Interviewer: The target is large ribosomal subunit protein uL29 from Thioalkalivibrio sulfidiphilus.

Target sequence: MKASELREKNNEELKKELLELLREQFGLRMQRGAGQLARPDRFSKIRKDIARIKTVMNERSVAGE

Starting antibody Fv: VH: EVQLVESGGDLVKPGGSLKLSCAASGFNIEFLHMSWVRQTPDKRLEWVATIIELGGDTYYPDTVKGRFTISRDNAKNTLYLQMSSLKSEDTAMYYCTRSLDEEGYDGFYFEYWGQGTSVTVSS VL: NIMMTQSPSSLAVSAGEKVTMNCKSSQSLYDILYGKYELAWYQQKPGQSPKLLIYWASTRHSGVPDRFTGSGSGTDFTLTISSVQTEDLAVYYCHQDFVGSALTFGGGTKLEIK

Predicted starting complex, target first:
Amino acid sequence: MKASELREKNNEELKKELLELLREQFGLRMQRGAGQLARPDRFSKIRKDIARIKTVMNERSVAGE
Amino acid sequence: EVQLVESGGDLVKPGGSLKLSCAASGFNIEFLHMSWVRQTPDKRLEWVATIIELGGDTYYPDTVKGRFTISRDNAKNTLYLQMSSLKSEDTAMYYCTRSLDEEGYDGFYFEYWGQGTSVTVSS
Amino acid sequence: NIMMTQSPSSLAVSAGEKVTMNCKSSQSLYDILYGKYELAWYQQKPGQSPKLLIYWASTRHSGVPDRFTGSGSGTDFTLTISSVQTEDLAVYYCHQDFVGSALTFGGGTKLEIK
């Protein structure tokens, strides 16, 4: 998801999406730890989306919102 | 600058309860994984509890599961550990920790530690 | 749970000497999702809280002197201090982050300076 699409969302929507991604990210790490099939491509996409959401939220915090 | 200040450690009897606090400053506690790690009198380190950033999913080792609850108050920027059914083996220095803030990393390398608060469980 | 075993339990060296200490895990710590070994080293000086030195087996945390080097792979990991300083007197702990819901530490290596 592009940063421009994320900027159309309010902070409550961004937090909800961030939470869902964090849970999936952690779940994939737990599956790897249990010896299950790793999903490196999905994991990488999740990391990138998390970073984009955090960037948008930080920009708003700096701007006083 | 990042600071973590624990409080609430005390002498309690077996079966008792205690609530530890950790006041955080220099960062927003909501957006990082936070943990409690304890050091027993023989100097061993033991992980005690973790709360995941944002949503508050929690994890515990079997030794404390069902007896300890980690939580946070985002408005006060404070982490808590509620302990119940305390045992002598829970005697330790309890440290509040913040996970490494590395872009895209979701693990639990303990980057910052408070000075600790001492809990003694003794009859 | 992953067992972490450190050796030796203690050692004493003179300032300026090279020190090597070992950490062994009961299973591989290679995290294919990050391409890294999920192992950290902590330093605890007397009367102080632990301090993160190394993460991902070989990455120095910010502000850690170059004399501290983490290495190893699979299940065998090493912390090396190339020229020990008097302020390096501490207990050193290894820690695995491979199973995030079952974090474990080694028993520590106590370093004394003669």
């Amino acid at each position: 998801m592009k940063a421009s699409e994320l900027r159309e969302k309010n902070n409550e929507e961004l937090k909800k999406e961030l939470l869902e991604l964090l849970r999936e990210q952690f779940g994939l790490r737990m599956q790897r730890g249990a010896g299950q099939l790793a999903r490196p491509d999905r994991f990488s996409k999740i990391r990138k989306d998390i970073a984009r959401i955090k960037t948008v939220m930080n920009e708003r915090s700096v701007a006083g919102e | 600058e990042v600071q973590l200040v624990e409080s609430g450690g005390d002498l309690v009897k077996p079966g008792g309860s205690l609530k530890l606090s950790c006041a955080a400053s220099g960062f927003n506690i909501e957006f990082l994984h936070m943990s409690w790690v304890r050091q027993t009198p023989d100097k061993r380190l033991e992980w005690v509890a973790t709360i995941i950033e944002l949503g508050g999913d929690t994890y515990y080792p079997d030794t404390v599961k069902g007896r300890f609850t980690i939580s946070r108050d985002n408005a006060k920027n404070t982490l808590y550990l509620q302990m119940s059914s305390l045992k002598s083996e829970d005697t330790a220095m309890y440290y509040c920790t913040r996970s490494l803030d590395e872009e895209g990393y979701d693990g639990f390398y303990f980057e910052y530690w408070g000075q600790g608060t001492s809990v003694t469980v003794s009859s | 749970n992953i067992m972490m075993t450190q050796s030796p339990s203690s050692l004493a060296v003179s300032a300026g000497e090279k020190v090597t200490m070992n950490c062994k895990s009961s299973q591989s710590l290679y995290d294919i999702l990050y391409g890294k070994y999920e192992l950290a080293w902590y330093q605890q000086k007397p009367g102080q809280s632990p301090k993160l030195l190394i993460y991902w087996a070989s990455t120095r945390h910010s502000g850690v002197p170059d004399r501290f080097t983490g290495s190893g792979s699979g299940t065998d990991f090493t912390l090396t201090i190339s020229s020990v300083q008097t302020e390096d007197l501490a207990v050193y702990y290894c820690h695995q982050d491979f199973v995030g819901s079952a974090l474990t530490f080694g028993g520590g290596t106590k370093l004394e300076i003669k």

Designer: All structures and binding changes here are computed predictions, not measurements.

Interviewer: Numbering each chain sequentially, with HC and LC marking antibody residues and target residues unprefixed, what does HC p.Glu53Gln + p.Asp106Tyr do?

Designer: Predicted affinity holds steady. Gln53 in HC reduces a salt bridge with Lys54 to a hydrogen bond. HC Tyr106 trades the Arg29 salt bridge for a backbone hydrogen bond and added packing against Leu22 and Phe26. Gains may offset losses.

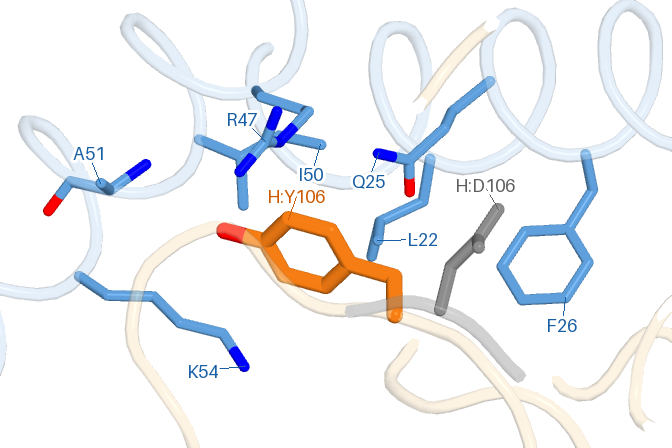
HC p.Asp106Tyr near Leu22, Gln25 and Phe26, with the old side chain gray, the new orange and target residues blue. The close-ups each come from a single predicted structure, whose polar contacts are dashed; the text counts only contacts that most of the models share.

Interviewer: And LC p.Leu33Ile?

Designer: It is predicted to bind far more weakly. LC Leu33, in CDR-L1, nestles against Arg29, Arg32, Pro40 and Phe43; isoleucine yields no reliable bound structure. Branching nearer the backbone may spoil the fit.

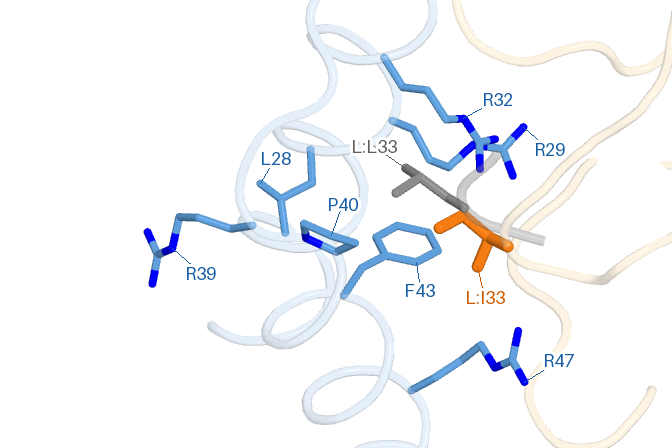
LC p.Leu33Ile beside Arg29, Arg32, Pro40 and Phe43.

Interviewer: What about HC p.Gly55Ser + LC p.Gly100Pro?

Designer: Predicted affinity rises, making this the running best. Both glycines only graze the target. HC Ser55 now rests against Arg23, and LC Pro100 against Phe26, Arg29 and Met30. Proline may also stiffen CDR-L3, though either mutation could supply the gain.

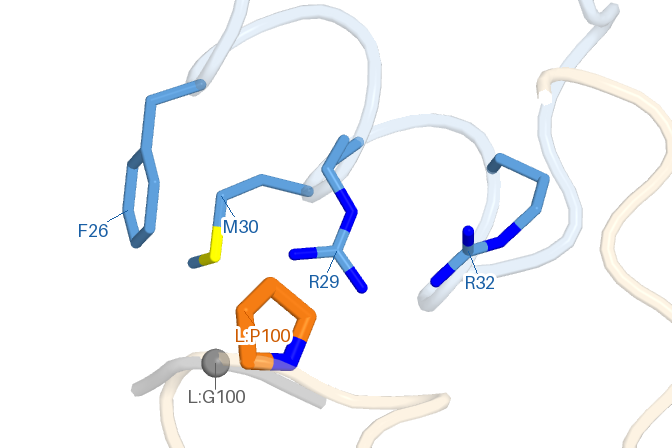
LC p.Gly100Pro with Phe26, Arg29 and Met30.

Interviewer: How does HC p.Phe31Ile + HC p.Ser55Trp + LC p.Ser101Tyr compare?

Designer: It is expected to hurt badly. HC Trp55 extends beyond Arg23 to Leu19, Leu22 and Phe26, and LC Tyr101 keeps Met30. But HC Ile31 loses Leu18 and Met57, while LC Pro100 leaves Phe26 and Arg29. The bulkier rings may displace neighbouring loops.

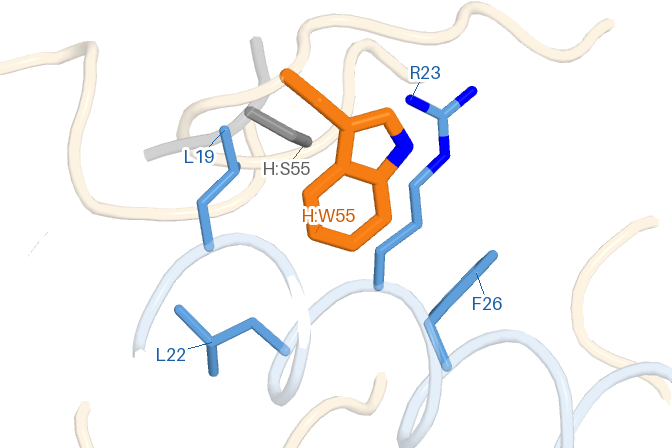
HC p.Ser55Trp among Leu19, Leu22, Arg23 and Phe26.

Interviewer: And LC p.Ile32Trp + p.Val99Gln + p.Pro100Tyr?

Designer: Predicted affinity falls. LC Trp32 adds Arg32 and Ala38 to its Pro40 contact, but LC Gln99 loses a faint touch on Gly33, and LC Tyr100 gives up Arg29. LC Ser101 also leaves Met30, suggesting a disturbed CDR-L3.

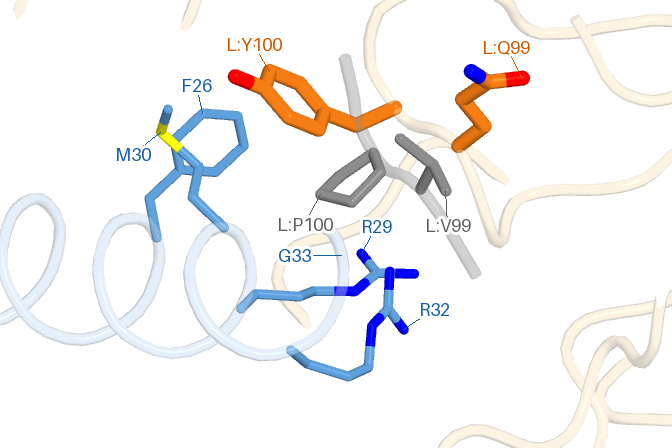
LC p.Val99Gln + p.Pro100Tyr near Phe26, Arg29, Met30 and Gly33.

Interviewer: What does HC p.Phe31Leu do alone?

Designer: Predicted binding is essentially unchanged. Leucine gives up the ring's contacts with Leu18 and Met57, so this CDR-H1 packing seems dispensable.

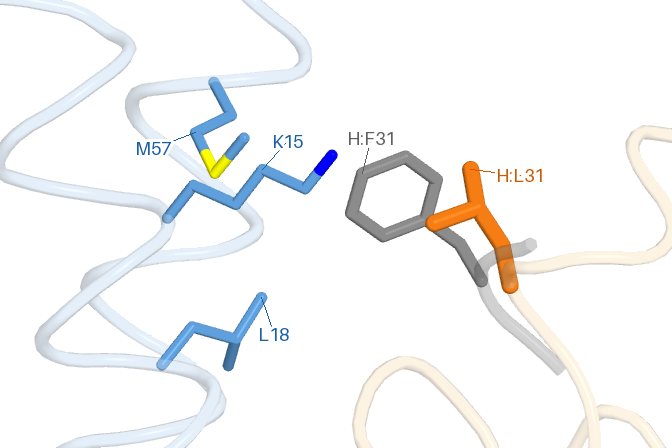
HC p.Phe31Leu near Lys15, Leu18 and Met57.

Interviewer: And LC p.Asp31Ile + p.Phe98Tyr?

Designer: Predicted affinity falls sharply, with no dependable bound structure. In the running best, both residues lie against Arg32, LC Asp31 forming a salt bridge and LC Phe98 a backbone hydrogen bond. The lost charge, new branching or added hydroxyl could be responsible.

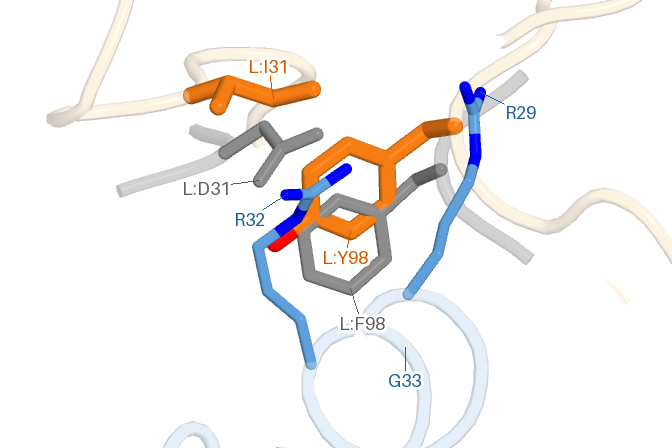
LC p.Asp31Ile + p.Phe98Tyr around Arg29, Arg32 and Gly33.

Interviewer: What about HC p.Phe110Met?

Designer: It makes little predicted difference. Neither side chain at this CDR-H3 position steadily touches the target, although HC Asp106 gains a hydrogen bond to Gln25.

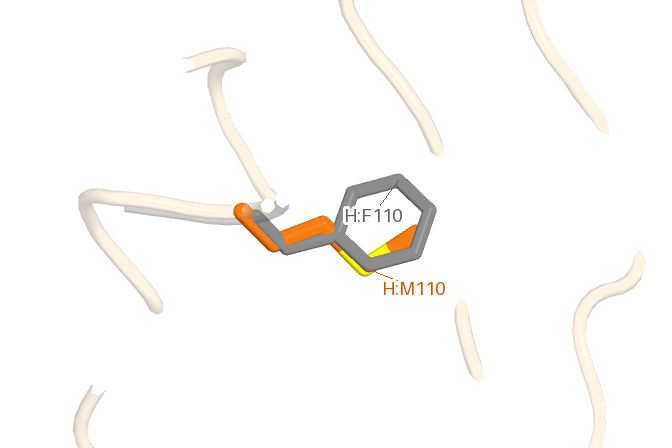
HC p.Phe110Met, with no target residue close enough to draw.

Interviewer: And HC p.Phe108Tyr?

Designer: Predicted affinity stays level. Either ring lies against Phe26, and the hydroxyl finds no evident partner.

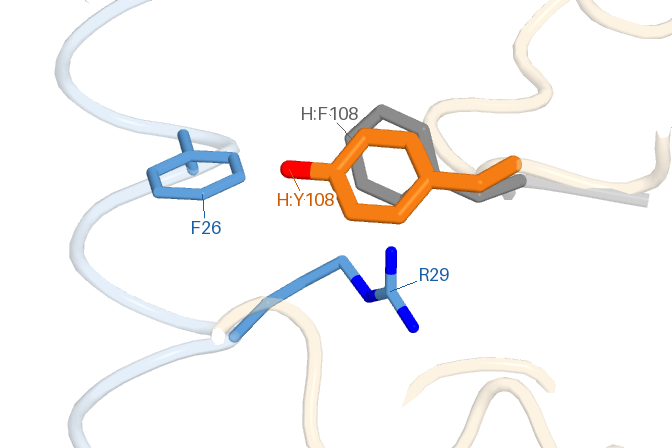
HC p.Phe108Tyr beside Phe26 and Arg29.

Interviewer: How does HC p.Asp106Val + HC p.Gly107Thr + LC p.Ser101Ile fare?

Designer: This mutant is predicted to bind more tightly and becomes the running best. HC Val106 keeps its Gln25 packing and backbone hydrogen bond to Arg29, adding another to Gln25. HC Thr107, like glycine, just brushes Arg29. LC Ile101 reaches Phe26 as well as Met30, a plausible hydrophobic match. Elsewhere, HC Asp101 pairs with Lys54, while HC Ile52 leaves Phe26. No single mutation can take the credit.

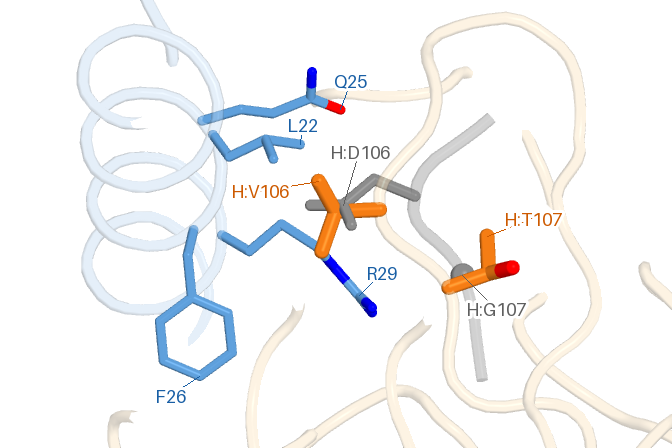
HC p.Asp106Val + p.Gly107Thr near Leu22, Gln25, Phe26 and Arg29.

Interviewer: And HC p.Val106Thr + LC p.Asp31His?

Designer: The pair is expected to be neutral. HC Thr106 loses the Arg29 backbone bond but touches Leu22 and adds a hydrogen bond to Gln25. LC His31 replaces salt bridges to Arg29 and Arg32 with packing against both and a hydrogen bond to Arg29's backbone. Negative charge there appears replaceable.

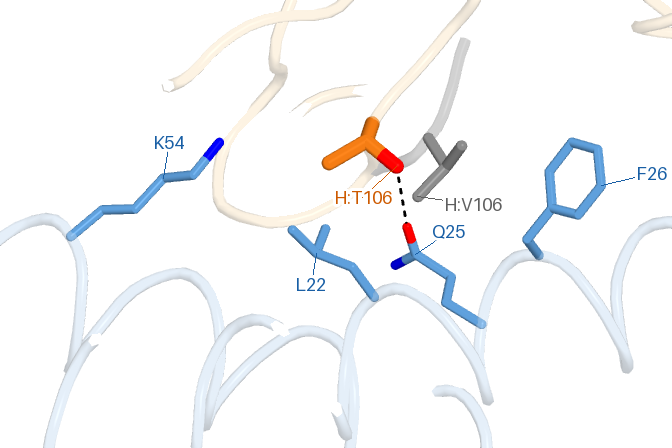
HC p.Val106Thr with Leu22, Gln25 and Phe26.

Interviewer: What about HC p.Tyr105Phe + LC p.Asp31Thr + LC p.Ile101Phe?

Designer: That combination is expected to hurt. HC Phe105 stays against Phe43 and Arg47, but LC Thr31 drops the salt bridges with little in return, and LC Phe101 keeps Phe26 while losing Met30. Either loss may contribute.

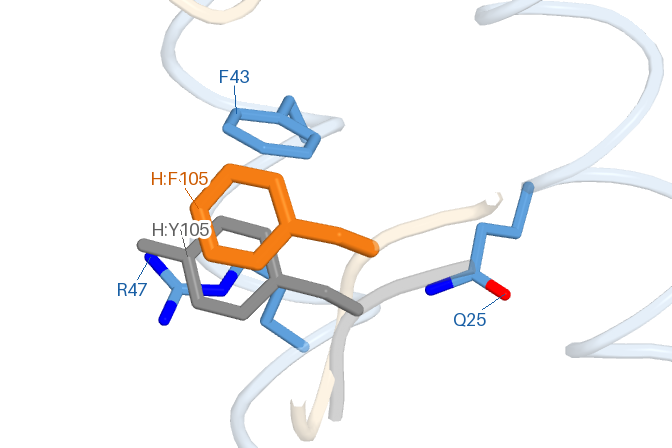
HC p.Tyr105Phe near Gln25, Phe43 and Arg47.

Interviewer: And HC p.Ser55Pro + HC p.Asp101Arg + LC p.Glu38Asp?

Designer: Much weaker binding is predicted. HC Pro55 extends from Leu19 to Leu22 and Arg23, and LC Asp38 pairs with Arg32 as well as Arg29. However, HC Arg101 puts positive charge beside Lys54, replacing a salt bridge. Repulsion is a likely cause, though proline could also distort CDR-H2.

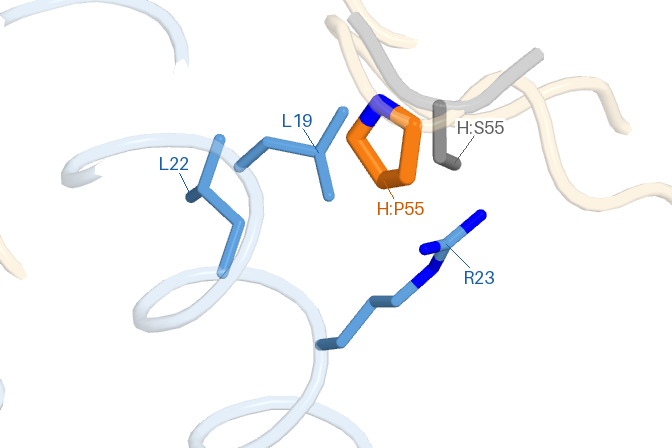
HC p.Ser55Pro against Leu19, Leu22 and Arg23.

Interviewer: How about HC p.Phe31Leu + HC p.Val106Phe + LC p.Ile32Pro?

Designer: The mutant is predicted to bind more weakly. HC Leu31 keeps only Met57, though that mutation was neutral alone earlier. HC Phe106 gains Leu22 and Phe26, but HC Phe108 loses Phe26. LC Pro32 drops a marginal Leu37 contact and may bend CDR-L1. The contacts don't single out a cause.

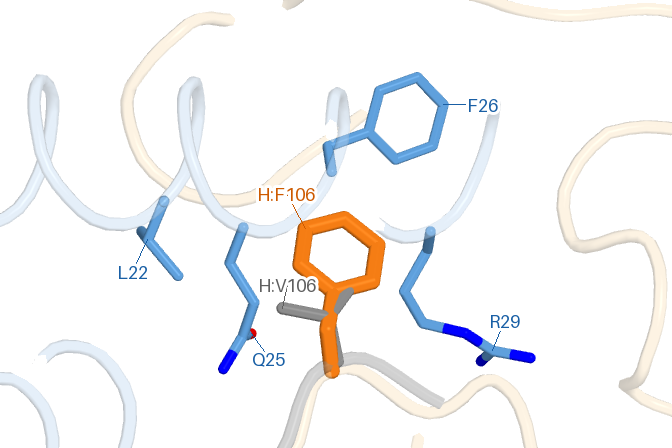
HC p.Val106Phe among Leu22, Gln25, Phe26 and Arg29.

Interviewer: And HC p.Ile52Leu?

Designer: It is expected to help, and is carried forward. Isoleucine has no stable target contact here, whereas leucine, branching farther out, reaches Phe26 from CDR-H2. That packing apparently outweighs the salt bridges LC Asp31 and LC Glu38 lose with Arg29.

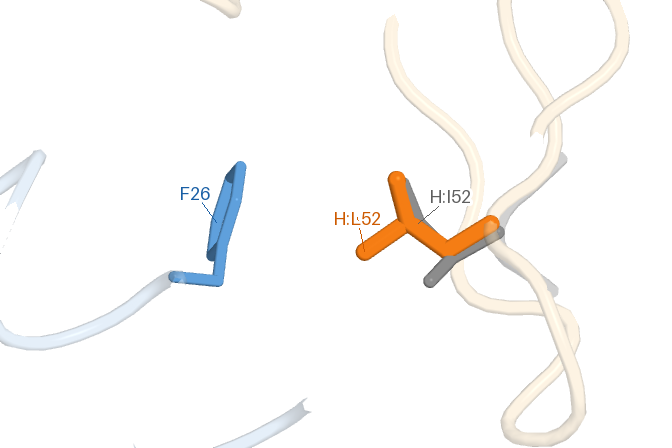
HC p.Ile52Leu beside Phe26.

Interviewer: Which design is best overall?

Designer: That one, with a confidently modelled interface and far higher predicted affinity than the start. It carries HC p.Ile52Leu + p.Gly55Ser + p.Asp106Val + p.Gly107Thr and LC p.Gly100Pro + p.Ser101Ile.

Final sequence: VH: EVQLVESGGDLVKPGGSLKLSCAASGFNIEFLHMSWVRQTPDKRLEWVATILELSGDTYYPDTVKGRFTISRDNAKNTLYLQMSSLKSEDTAMYYCTRSLDEEGYVTFYFEYWGQGTSVTVSS VL: NIMMTQSPSSLAVSAGEKVTMNCKSSQSLYDILYGKYELAWYQQKPGQSPKLLIYWASTRHSGVPDRFTGSGSGTDFTLTISSVQTEDLAVYYCHQDFVPIALTFGGGTKLEIK

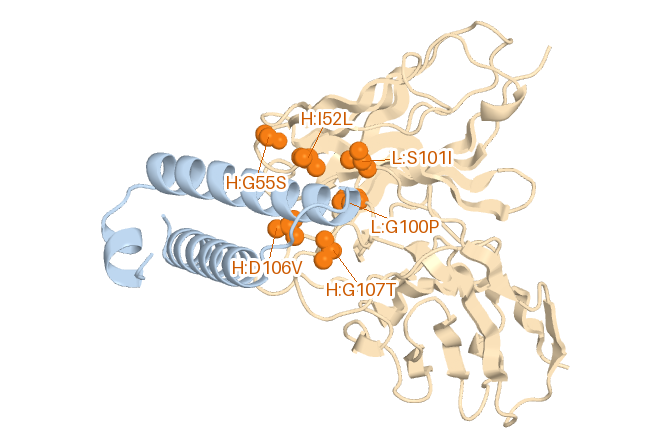
The final complex, with the target pale blue, the binder pale orange and changed side chains as orange spheres.

Interviewer: What does this target want from a binder?

Designer: The predictions favor nonpolar packing on its exposed helical surface. HC Leu52, HC Tyr59, an aromatic at HC 108, LC Pro100 and LC Ile101 surround Phe26, the last two also covering Met30. HC Leu54 and HC Val106 meet Leu22, while LC Leu33, LC Tyr34 and HC Tyr105 cover Phe43.

Acidic residues complement the positive charges: HC Glu30 at Lys15, HC Glu53 and HC Asp101 at Lys54, LC Asp97 at Arg29, and LC Asp31 at Arg32, beside LC Phe98. Some salt bridges can be traded for packing or hydrogen bonds.

The predictions most clearly disfavor isoleucine at LC 33. With less certainty, since these mutations come in groups, they argue against positive charge near Lys54, isoleucine or threonine at LC 31, and large rings at HC 55, LC 100 or LC 101.